Interviewer: The target is nucleoside 2-deoxyribosyltransferase from a Chloroflexota bacterium: MPKIYVAGPLFTEGQRWLLERVDAVCQKAGFETYLPHRDAGLFDRDSDSSFFFQQDLRQLQEAAAVVAVLNGDDVDSGTAWEMGYFYAVKGGPIVGYVHDTRKPHPRAQLNPMVVGSLHALVHDLEALAEVLAGLKKA

The starting minibinder is: ELSYKEEEKAFAVYDFLEYNGYFDKGYESYEEIEFDEEDLYYFLEYNNMSEDEVYYYIDLIFSQQ

Predicted starting complex, target first:
Amino acid sequence: MPKIYVAGPLFTEGQRWLLERVDAVCQKAGFETYLPHRDAGLFDRDSDSSFFFQQDLRQLQEAAAVVAVLNGDDVDSGTAWEMGYFYAVKGGPIVGYVHDTRKPHPRAQLNPMVVGSLHALVHDLEALAEVLAGLKKA
Amino acid sequence: ELSYKEEEKAFAVYDFLEYNGYFDKGYESYEEIEFDEEDLYYFLEYNNMSEDEVYYYIDLIFSQQ
Repeated sequence: MPKIYVAGPLFTEGQRWLLERVDAVCQKAGFETYLPHRDAGLFDRDSDSSFFFQQDLRQLQEAAAVVAVLNGDDVDSGTAWEMGYFYAVKGGPIVGYVHDTRKPHPRAQLNPMVVGSLHALVHDLEALAEVLAGLKKA
Repeated sequence: ELSYKEEEKAFAVYDFLEYNGYFDKGYESYEEIEFDEEDLYYFLEYNNMSEDEVYYYIDLIFSQQ
């Protein structure tokens, strides 16, 4: 019952919408998924950041892979942290998805620490689906 | 059911509207949207889209409201 942790920025409606599309691709490829804003839920104000952290951490420890949205001029810090943790405790695989819809800053580039952790880097959902099909067989 | 390419284009249009504040302007329908010409030009060029495709995806976005 392999499970993918779907990582990416969650701050705007558009960001959450994109993550839901990436999540659907993972599910169509035959994986269960953890999607933090869907599955961690809208914890009430009494929940602290430590509770959210422990929830996501447990899911990262149990995940068979990470799929990370890396859009933007710089990778979201929470996403980068989750990738680093997963790499350290599980060794991968981490699949990066970059599909910027606005021209990046001329000096924007993926940090070598982020790139170095990737099993694959894809630029569209069809390529993502192909990589995931390969992981499913493994 | 949208293809993967259509989902990506729908996201691009959604992101364009959100980033440029078009959702905050109080439009009652998508025909009321007045695009900044330079913003639209660069969006179309970067995403390899036509204006017709933009309106198609706007219609999809608003019809899901």

Designer: All structures and outcomes here are computed, not measured.

Interviewer: Is tyrosine in place of the binder's Glu18 a gain, a loss or neutral?

Designer: A large predicted loss, with no reliable bound pose. Glu18 hydrogen-bonds to the target's Thr12 and the backbone of Glu13 and Gly14. A carboxylate suits backbone NH groups, and a bulky ring probably cannot substitute.

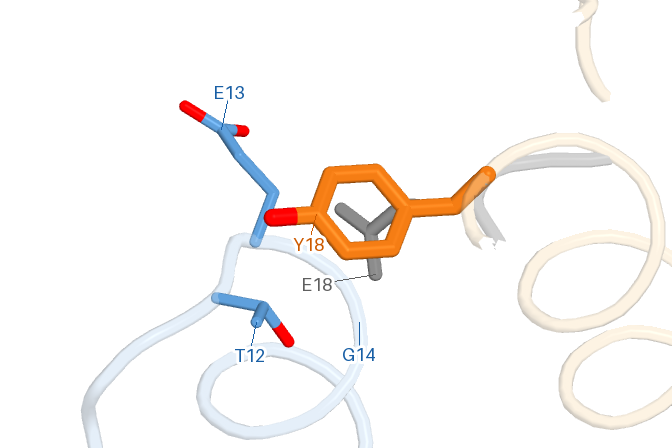
Tyrosine (orange) in place of Glu18 (gray), overlaid on the parent's pose near target Thr12, Glu13 and Gly14 (blue). Each close-up shows one of several predicted models, with close polar atoms joined by dashes; the text follows the consensus of the predictions, so the two can differ.

Interviewer: With arginine in place of Tyr4, serine in place of Ala12 and histidine in place of Glu18, does binding go up, down or stay flat?

Designer: Far down, in the prediction, leaving no dependable pose. In the parent, Tyr4 lies against the target's Val25, Leu125, Glu126 and Ala129, and Ala12 against its Thr101. Losing the binder's Glu18 might be enough, but the mutations cannot be separated.

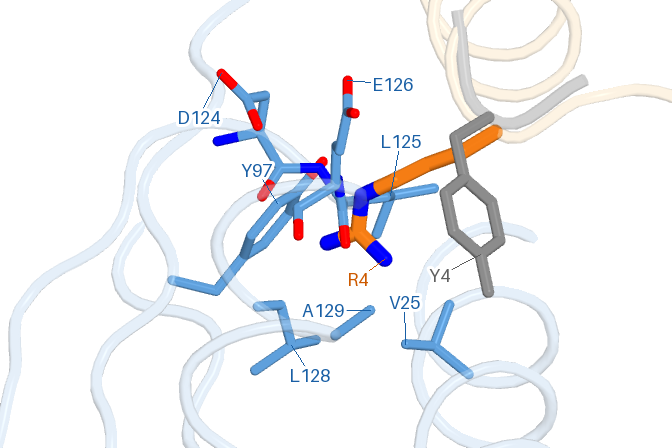
Arginine in place of Tyr4, overlaid on the parent's pose near target Val25, Leu125, Glu126 and Ala129.

Interviewer: Would tyrosine in place of Asn47 be worth keeping?

Designer: No, predicted binding falls sharply and the pose becomes uncertain. Asn47, on the binder's second helix, hydrogen-bonds to the backbone of the target's Thr101. A ring may be too large there.

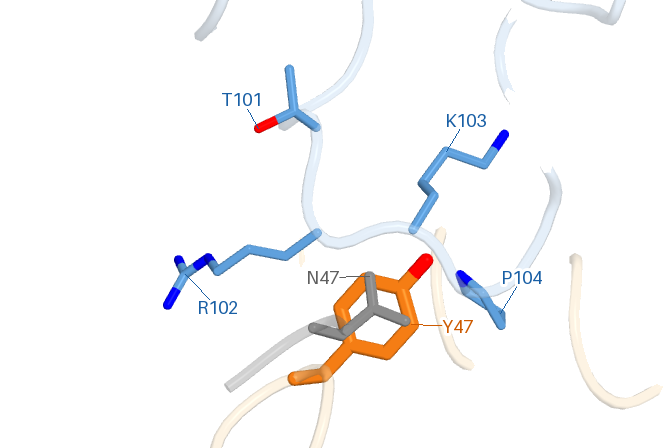
Tyrosine in place of Asn47, near target residues Thr101 to Pro104.

Interviewer: How would you label arginine in place of Gln65?

Designer: A predicted gain. The binder's terminal glutamine has no steady contact, whereas arginine forms a salt bridge with the target's Glu13, a plausible source of the benefit. Elsewhere, the binder's Glu7 gains a salt bridge to target Arg21, and its Glu8 a hydrogen bond to target Tyr97. This becomes the parent.

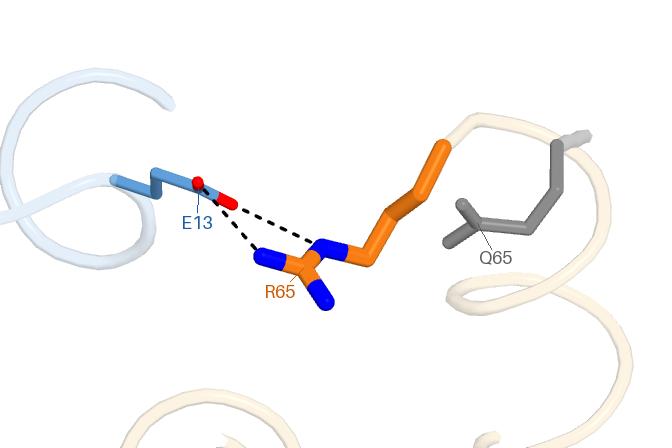
Arginine in place of Gln65, with target Glu13.

Interviewer: Which way does glutamate in place of Asp39 move binding?

Designer: The prediction is flat. Neither acid makes lasting contact with the target from this spot on the second helix, so the parent stays.

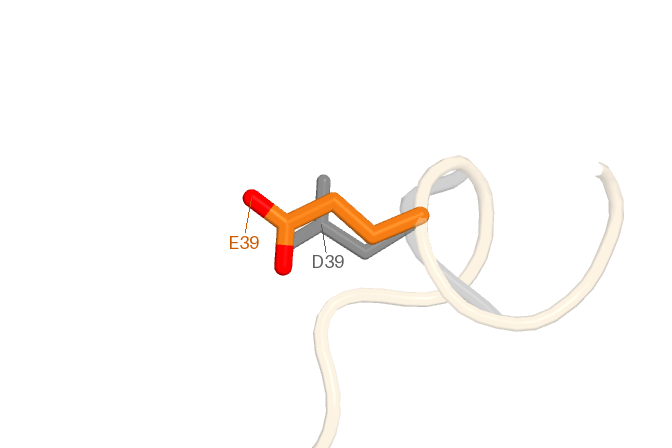
Glutamate in place of Asp39, with no target residue close enough to draw.

Interviewer: Would you keep leucine in place of Tyr4, tryptophan in place of Tyr14 and alanine in place of Asp15?

Designer: No, modelled binding drops steeply, without a credible pose. The binder's Asp15 hydrogen-bonds to target Thr101 and pairs with Arg102, and alanine can do neither. That is a suspect, though both tyrosines also touch the target.

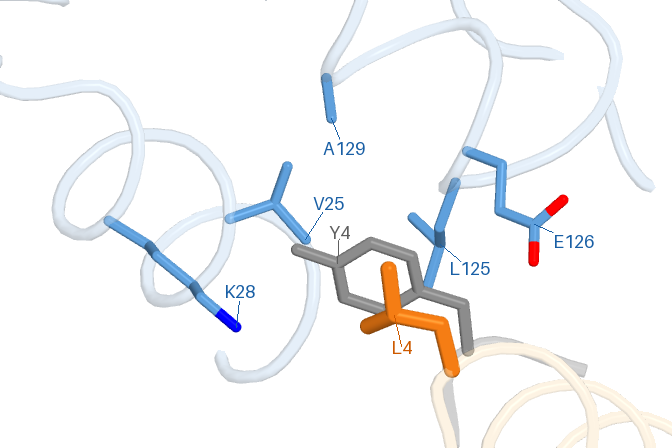
Leucine in place of Tyr4, near target Val25, Leu125 and Glu126.

Interviewer: Gain, loss or neutral for asparagine in place of Ala12, isoleucine in place of Gln64 and asparagine in place of Arg65?

Designer: A large computed loss, with no convincing pose. The binder gives up the charge that pairs with target Glu13, and a larger residue 12 may crowd target Thr101. Gln64 only grazes target Trp17 in the parent. No single cause is isolated.

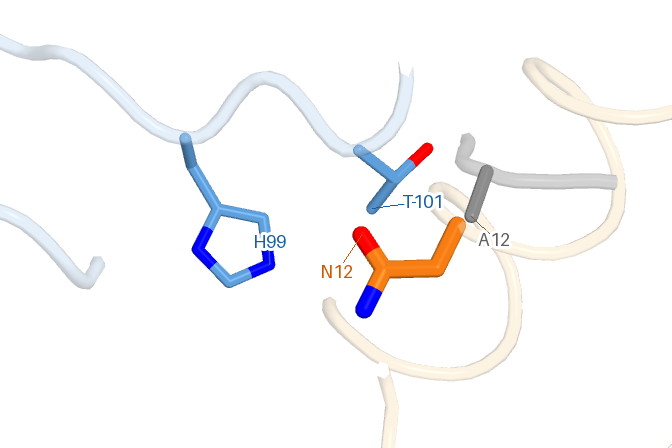
Asparagine in place of Ala12, near target His99 and Thr101.

Interviewer: Up, down or flat with tyrosine in place of Phe11?

Designer: Flat, as predicted here. Either ring sits against the target's Gly14, Trp17, Leu18 and Thr101, and the hydroxyl adds no hydrogen bond. Phenylalanine stays.

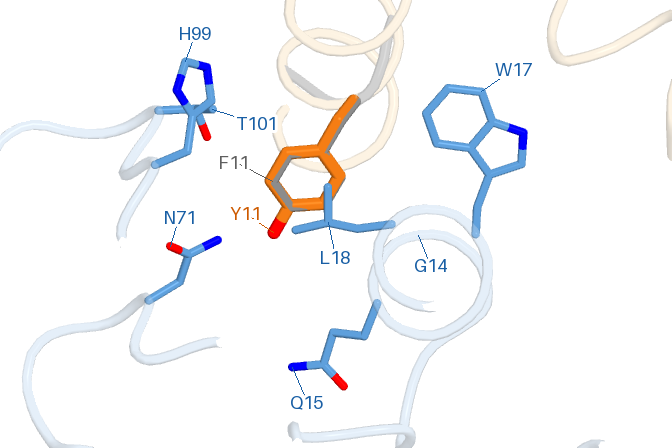
Tyrosine in place of Phe11, near target Gly14, Trp17, Leu18 and Thr101.

Interviewer: Are tyrosine in place of Glu1, glutamine in place of Tyr4 and glutamine in place of Asn47 worth adopting?

Designer: No, expected binding is far weaker and the pose unresolved. Glu1 has no stable contact, so I suspect the loss of the ring beside target Val25 and Leu125, or the longer amide beside target Thr101.

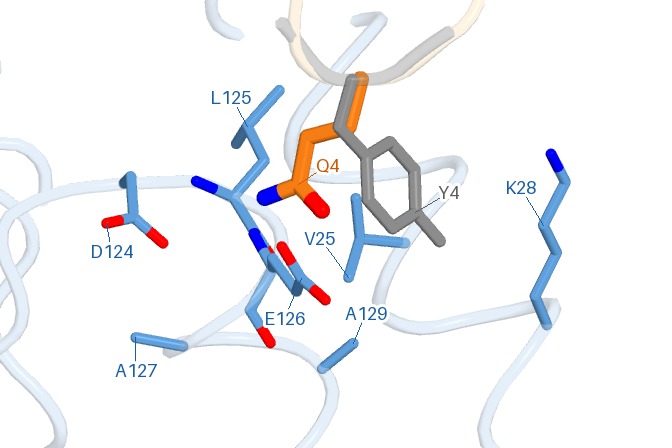
Glutamine in place of Tyr4, overlaid on the parent's pose near target Val25, Leu125 and Glu126.

Interviewer: What label does lysine in place of Glu18 get?

Designer: A large predicted loss, again without a trustworthy pose. The binder's Glu18 lies near the like-charged target Glu13, so a positive charge might look attractive. But lysine cannot accept hydrogen bonds from the target backbone, which seems to matter more.

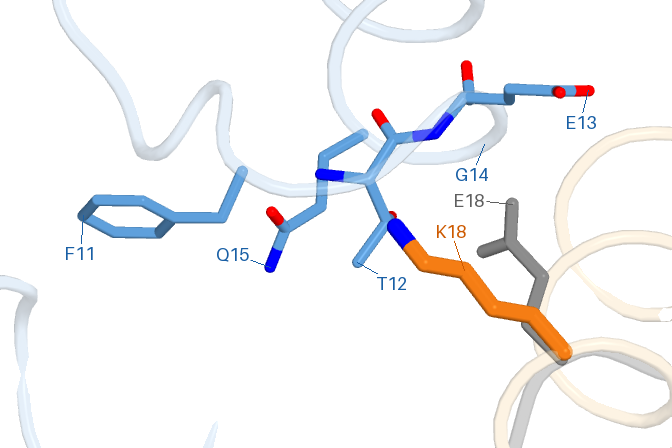
Lysine in place of Glu18, overlaid on the parent's pose near target Thr12, Glu13 and Gly14.

Interviewer: Where does binding go with glutamate in place of Tyr46?

Designer: Far down, by the prediction. Tyr46 rests along the target's Thr101, Arg102 and Lys103, while glutamate only brushes Lys103 and Pro104. The binder's Asn47 also loses its packing against Thr101. Despite its positive charges, this loop apparently prefers a broad ring here.

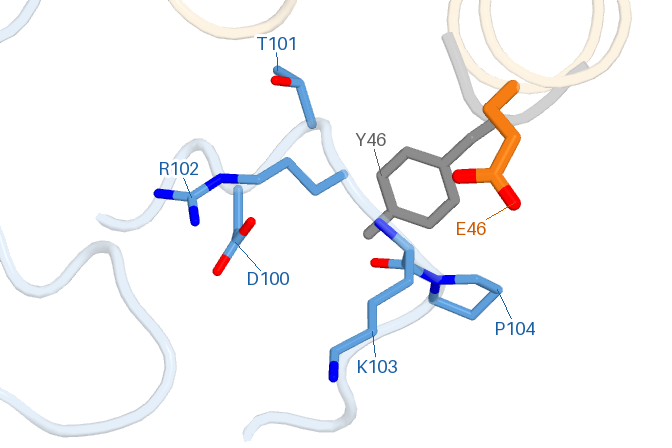
Glutamate in place of Tyr46, beside target residues Asp100 to Pro104.

Interviewer: Is tryptophan in place of Tyr14, alone, worth keeping?

Designer: Yes, predicted binding improves, making this the parent. Tryptophan gives up a hydrogen bond to target Glu13 but still covers Glu13, Gly14 and Trp17, perhaps more fully. The binder's Glu8 and Phe11 gain contacts with target His99, and its Leu2 with Trp17. So this mutation probably did not drive the earlier loss that included it.

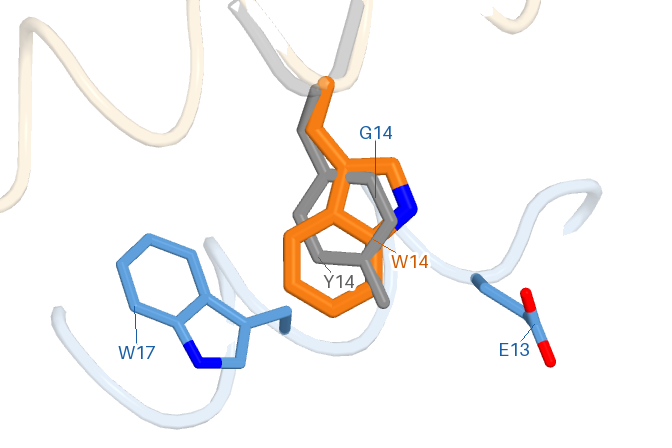
Tryptophan in place of Tyr14, with target Glu13, Gly14 and Trp17.

Interviewer: How do you class arginine in place of Phe11, histidine in place of Trp14 and tryptophan in place of Tyr19?

Designer: A large modelled loss, with no settled pose. Both binder rings against target Gly14 and Trp17 become more polar residues, which probably suit that surface poorly. Tyr19 touches target Arg102, so its replacement may contribute too.

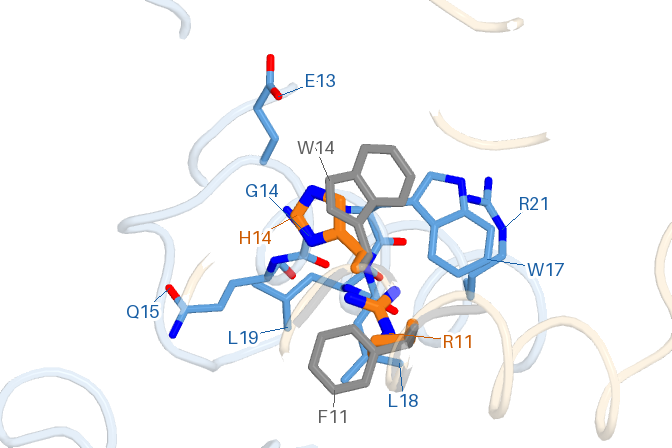
Arginine in place of Phe11 and histidine in place of Trp14, overlaid on the parent's pose near target Gly14, Trp17 and Leu18.

Interviewer: On this parent, is tyrosine in place of Phe11 up, down or flat?

Designer: Down, in the prediction. The ring keeps its other partners but loses target His99, as does the hydrogen bond from the backbone of the binder's Glu8. Those contacts arrived with Trp14, which may explain why the same mutation was neutral before.

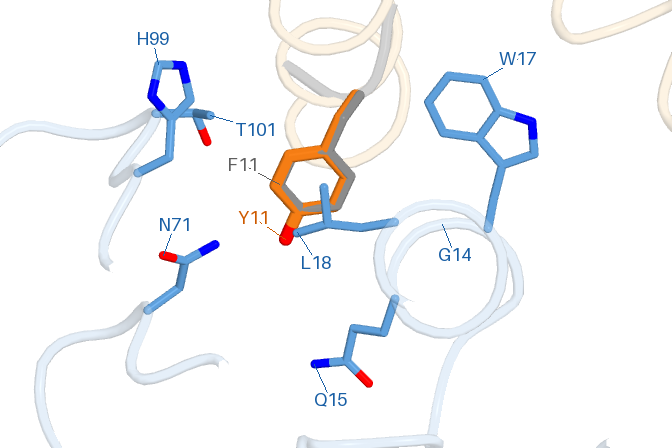
Tyrosine in place of Phe11, near target Trp17, Leu18, His99 and Thr101.

Interviewer: Would you adopt proline in place of Glu7, tyrosine in place of Ala10 and lysine in place of Arg65?

Designer: No, computed binding declines heavily and no firm pose emerges. Proline removes the salt bridge to target Arg21 and may distort the binder's first helix, while tyrosine may crowd target Trp17. Lysine at least keeps the charge. The blame cannot be apportioned.

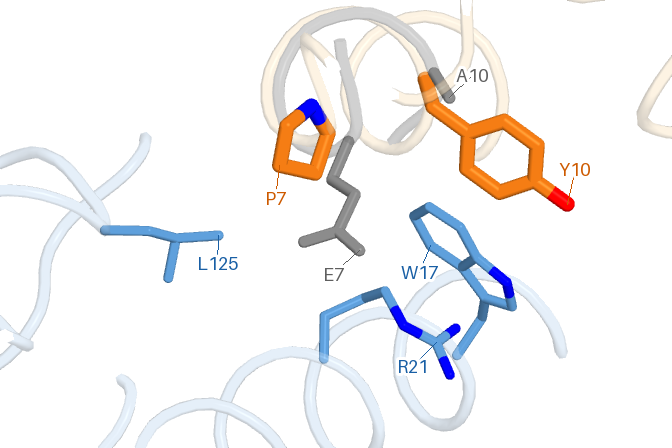
Proline in place of Glu7 and tyrosine in place of Ala10, overlaid on the parent's pose near target Trp17 and Arg21.

Interviewer: Gain, loss or neutral for isoleucine in place of Phe23, leucine in place of Phe62 and methionine in place of Gln64?

Designer: A predicted gain, and all three carry forward. Gln64 hydrogen-bonds to target Trp17, whereas methionine lies against it, as suits a flexible nonpolar chain. Binder positions 23 and 62 have no steady target contact before or after, but could act through the fold, so methionine cannot take sole credit.

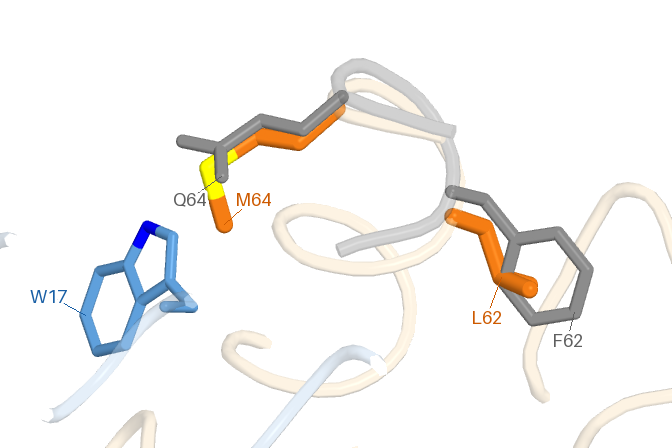
Methionine in place of Gln64 and leucine in place of Phe62, with target Trp17.

Interviewer: Which direction for glutamine in place of Glu8, aspartate in place of Glu18 and methionine in place of Arg65?

Designer: Predicted binding goes down. On the target, glutamine loses the hydrogen bonds to Tyr97 and His99, aspartate keeps Thr12 but loses the Glu13 and Gly14 backbone, and methionine loses the Glu13 salt bridge. Any of these could matter.

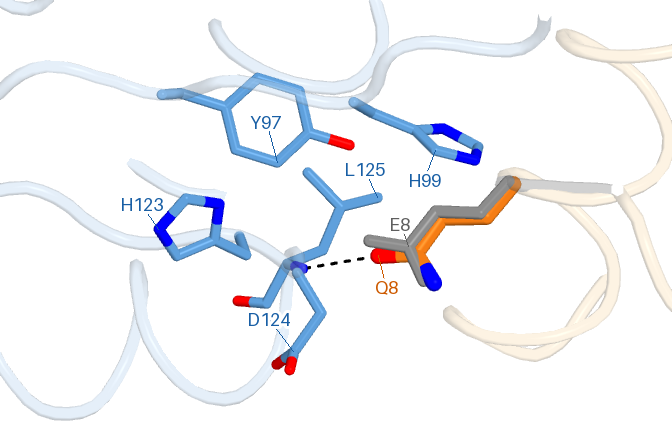
Glutamine in place of Glu8, near target Tyr97, His99, Asp124 and Leu125.

Interviewer: Is tryptophan in place of Tyr4 worth having?

Designer: Not especially, since predicted binding barely changes. It keeps the target's Val25, Leu125 and Glu126 and adds Ala129, to no evident benefit. Tyrosine stays.

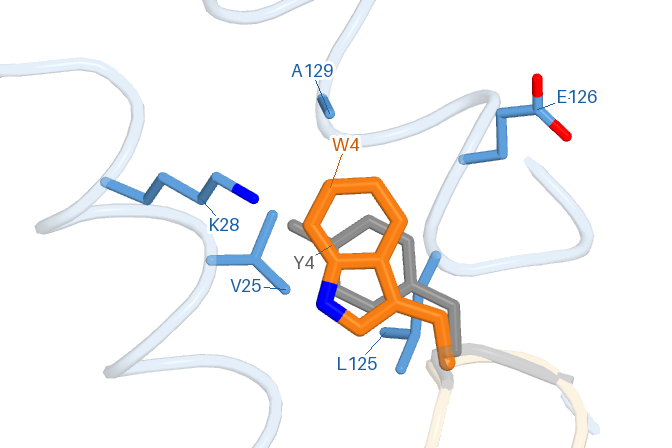
Tryptophan in place of Tyr4, near target Val25, Leu125, Glu126 and Ala129.

Interviewer: And the label for aspartate in place of Glu18, alone?

Designer: Neutral in the prediction, so glutamate stays. The shorter acid still hydrogen-bonds to target Thr12 and the Gly14 backbone. It loses the Glu13 backbone, but the binder's Trp14 gains a hydrogen bond to that residue. The earlier combined loss therefore probably involves binder position 8 or 65.

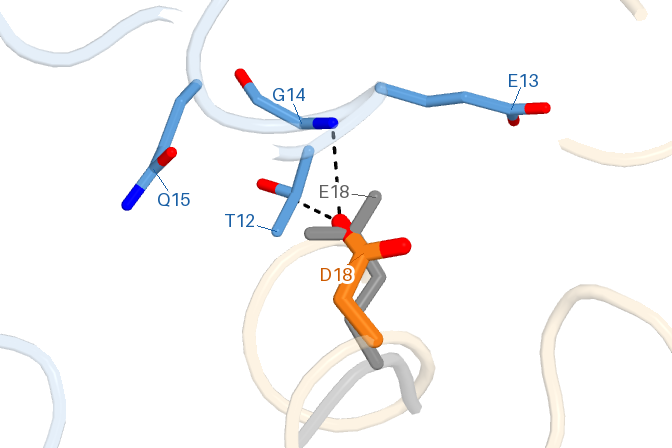
Aspartate in place of Glu18, near target Thr12, Glu13 and Gly14.

Interviewer: Which design is best overall?

Designer: The one carrying Trp14, Ile23, Leu62, Met64 and Arg65. It is predicted to bind far better than the start, with a confidently modelled interface: ELSYKEEEKAFAVWDFLEYNGYIDKGYESYEEIEFDEEDLYYFLEYNNMSEDEVYYYIDLILSMR

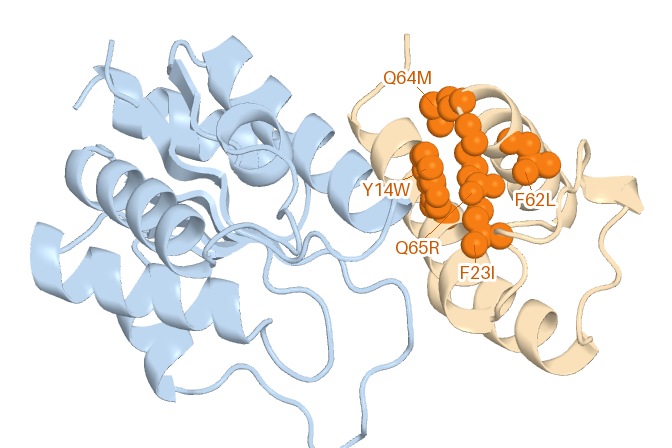
The final complex, target pale blue and binder pale orange, with side chains that differ from the start as orange spheres.

Interviewer: What does this target want from a binder?

Designer: The predictions favor a first helix combining rings and acids. The binder's Phe11 and Trp14 cover the target's Gly14 and Trp17, and tyrosine or tryptophan at 4 covers its Val25 and Leu125. Position 18 needs an acid, of either length, facing target Thr12 and the neighboring backbone. Binder Glu7, Glu8 and Asp15 meet target Arg21, Tyr97 and Arg102 respectively, though none is changed alone.

Beyond that helix, they favor Tyr46 and Asn47 against the target's Thr101 loop, Arg65 opposite its Glu13 and, less certainly, Met64 against its Trp17. On the binder, they argue against a ring or positive charge at 18, tyrosine at 47, glutamate at 46 and, once Trp14 is present, tyrosine at 11.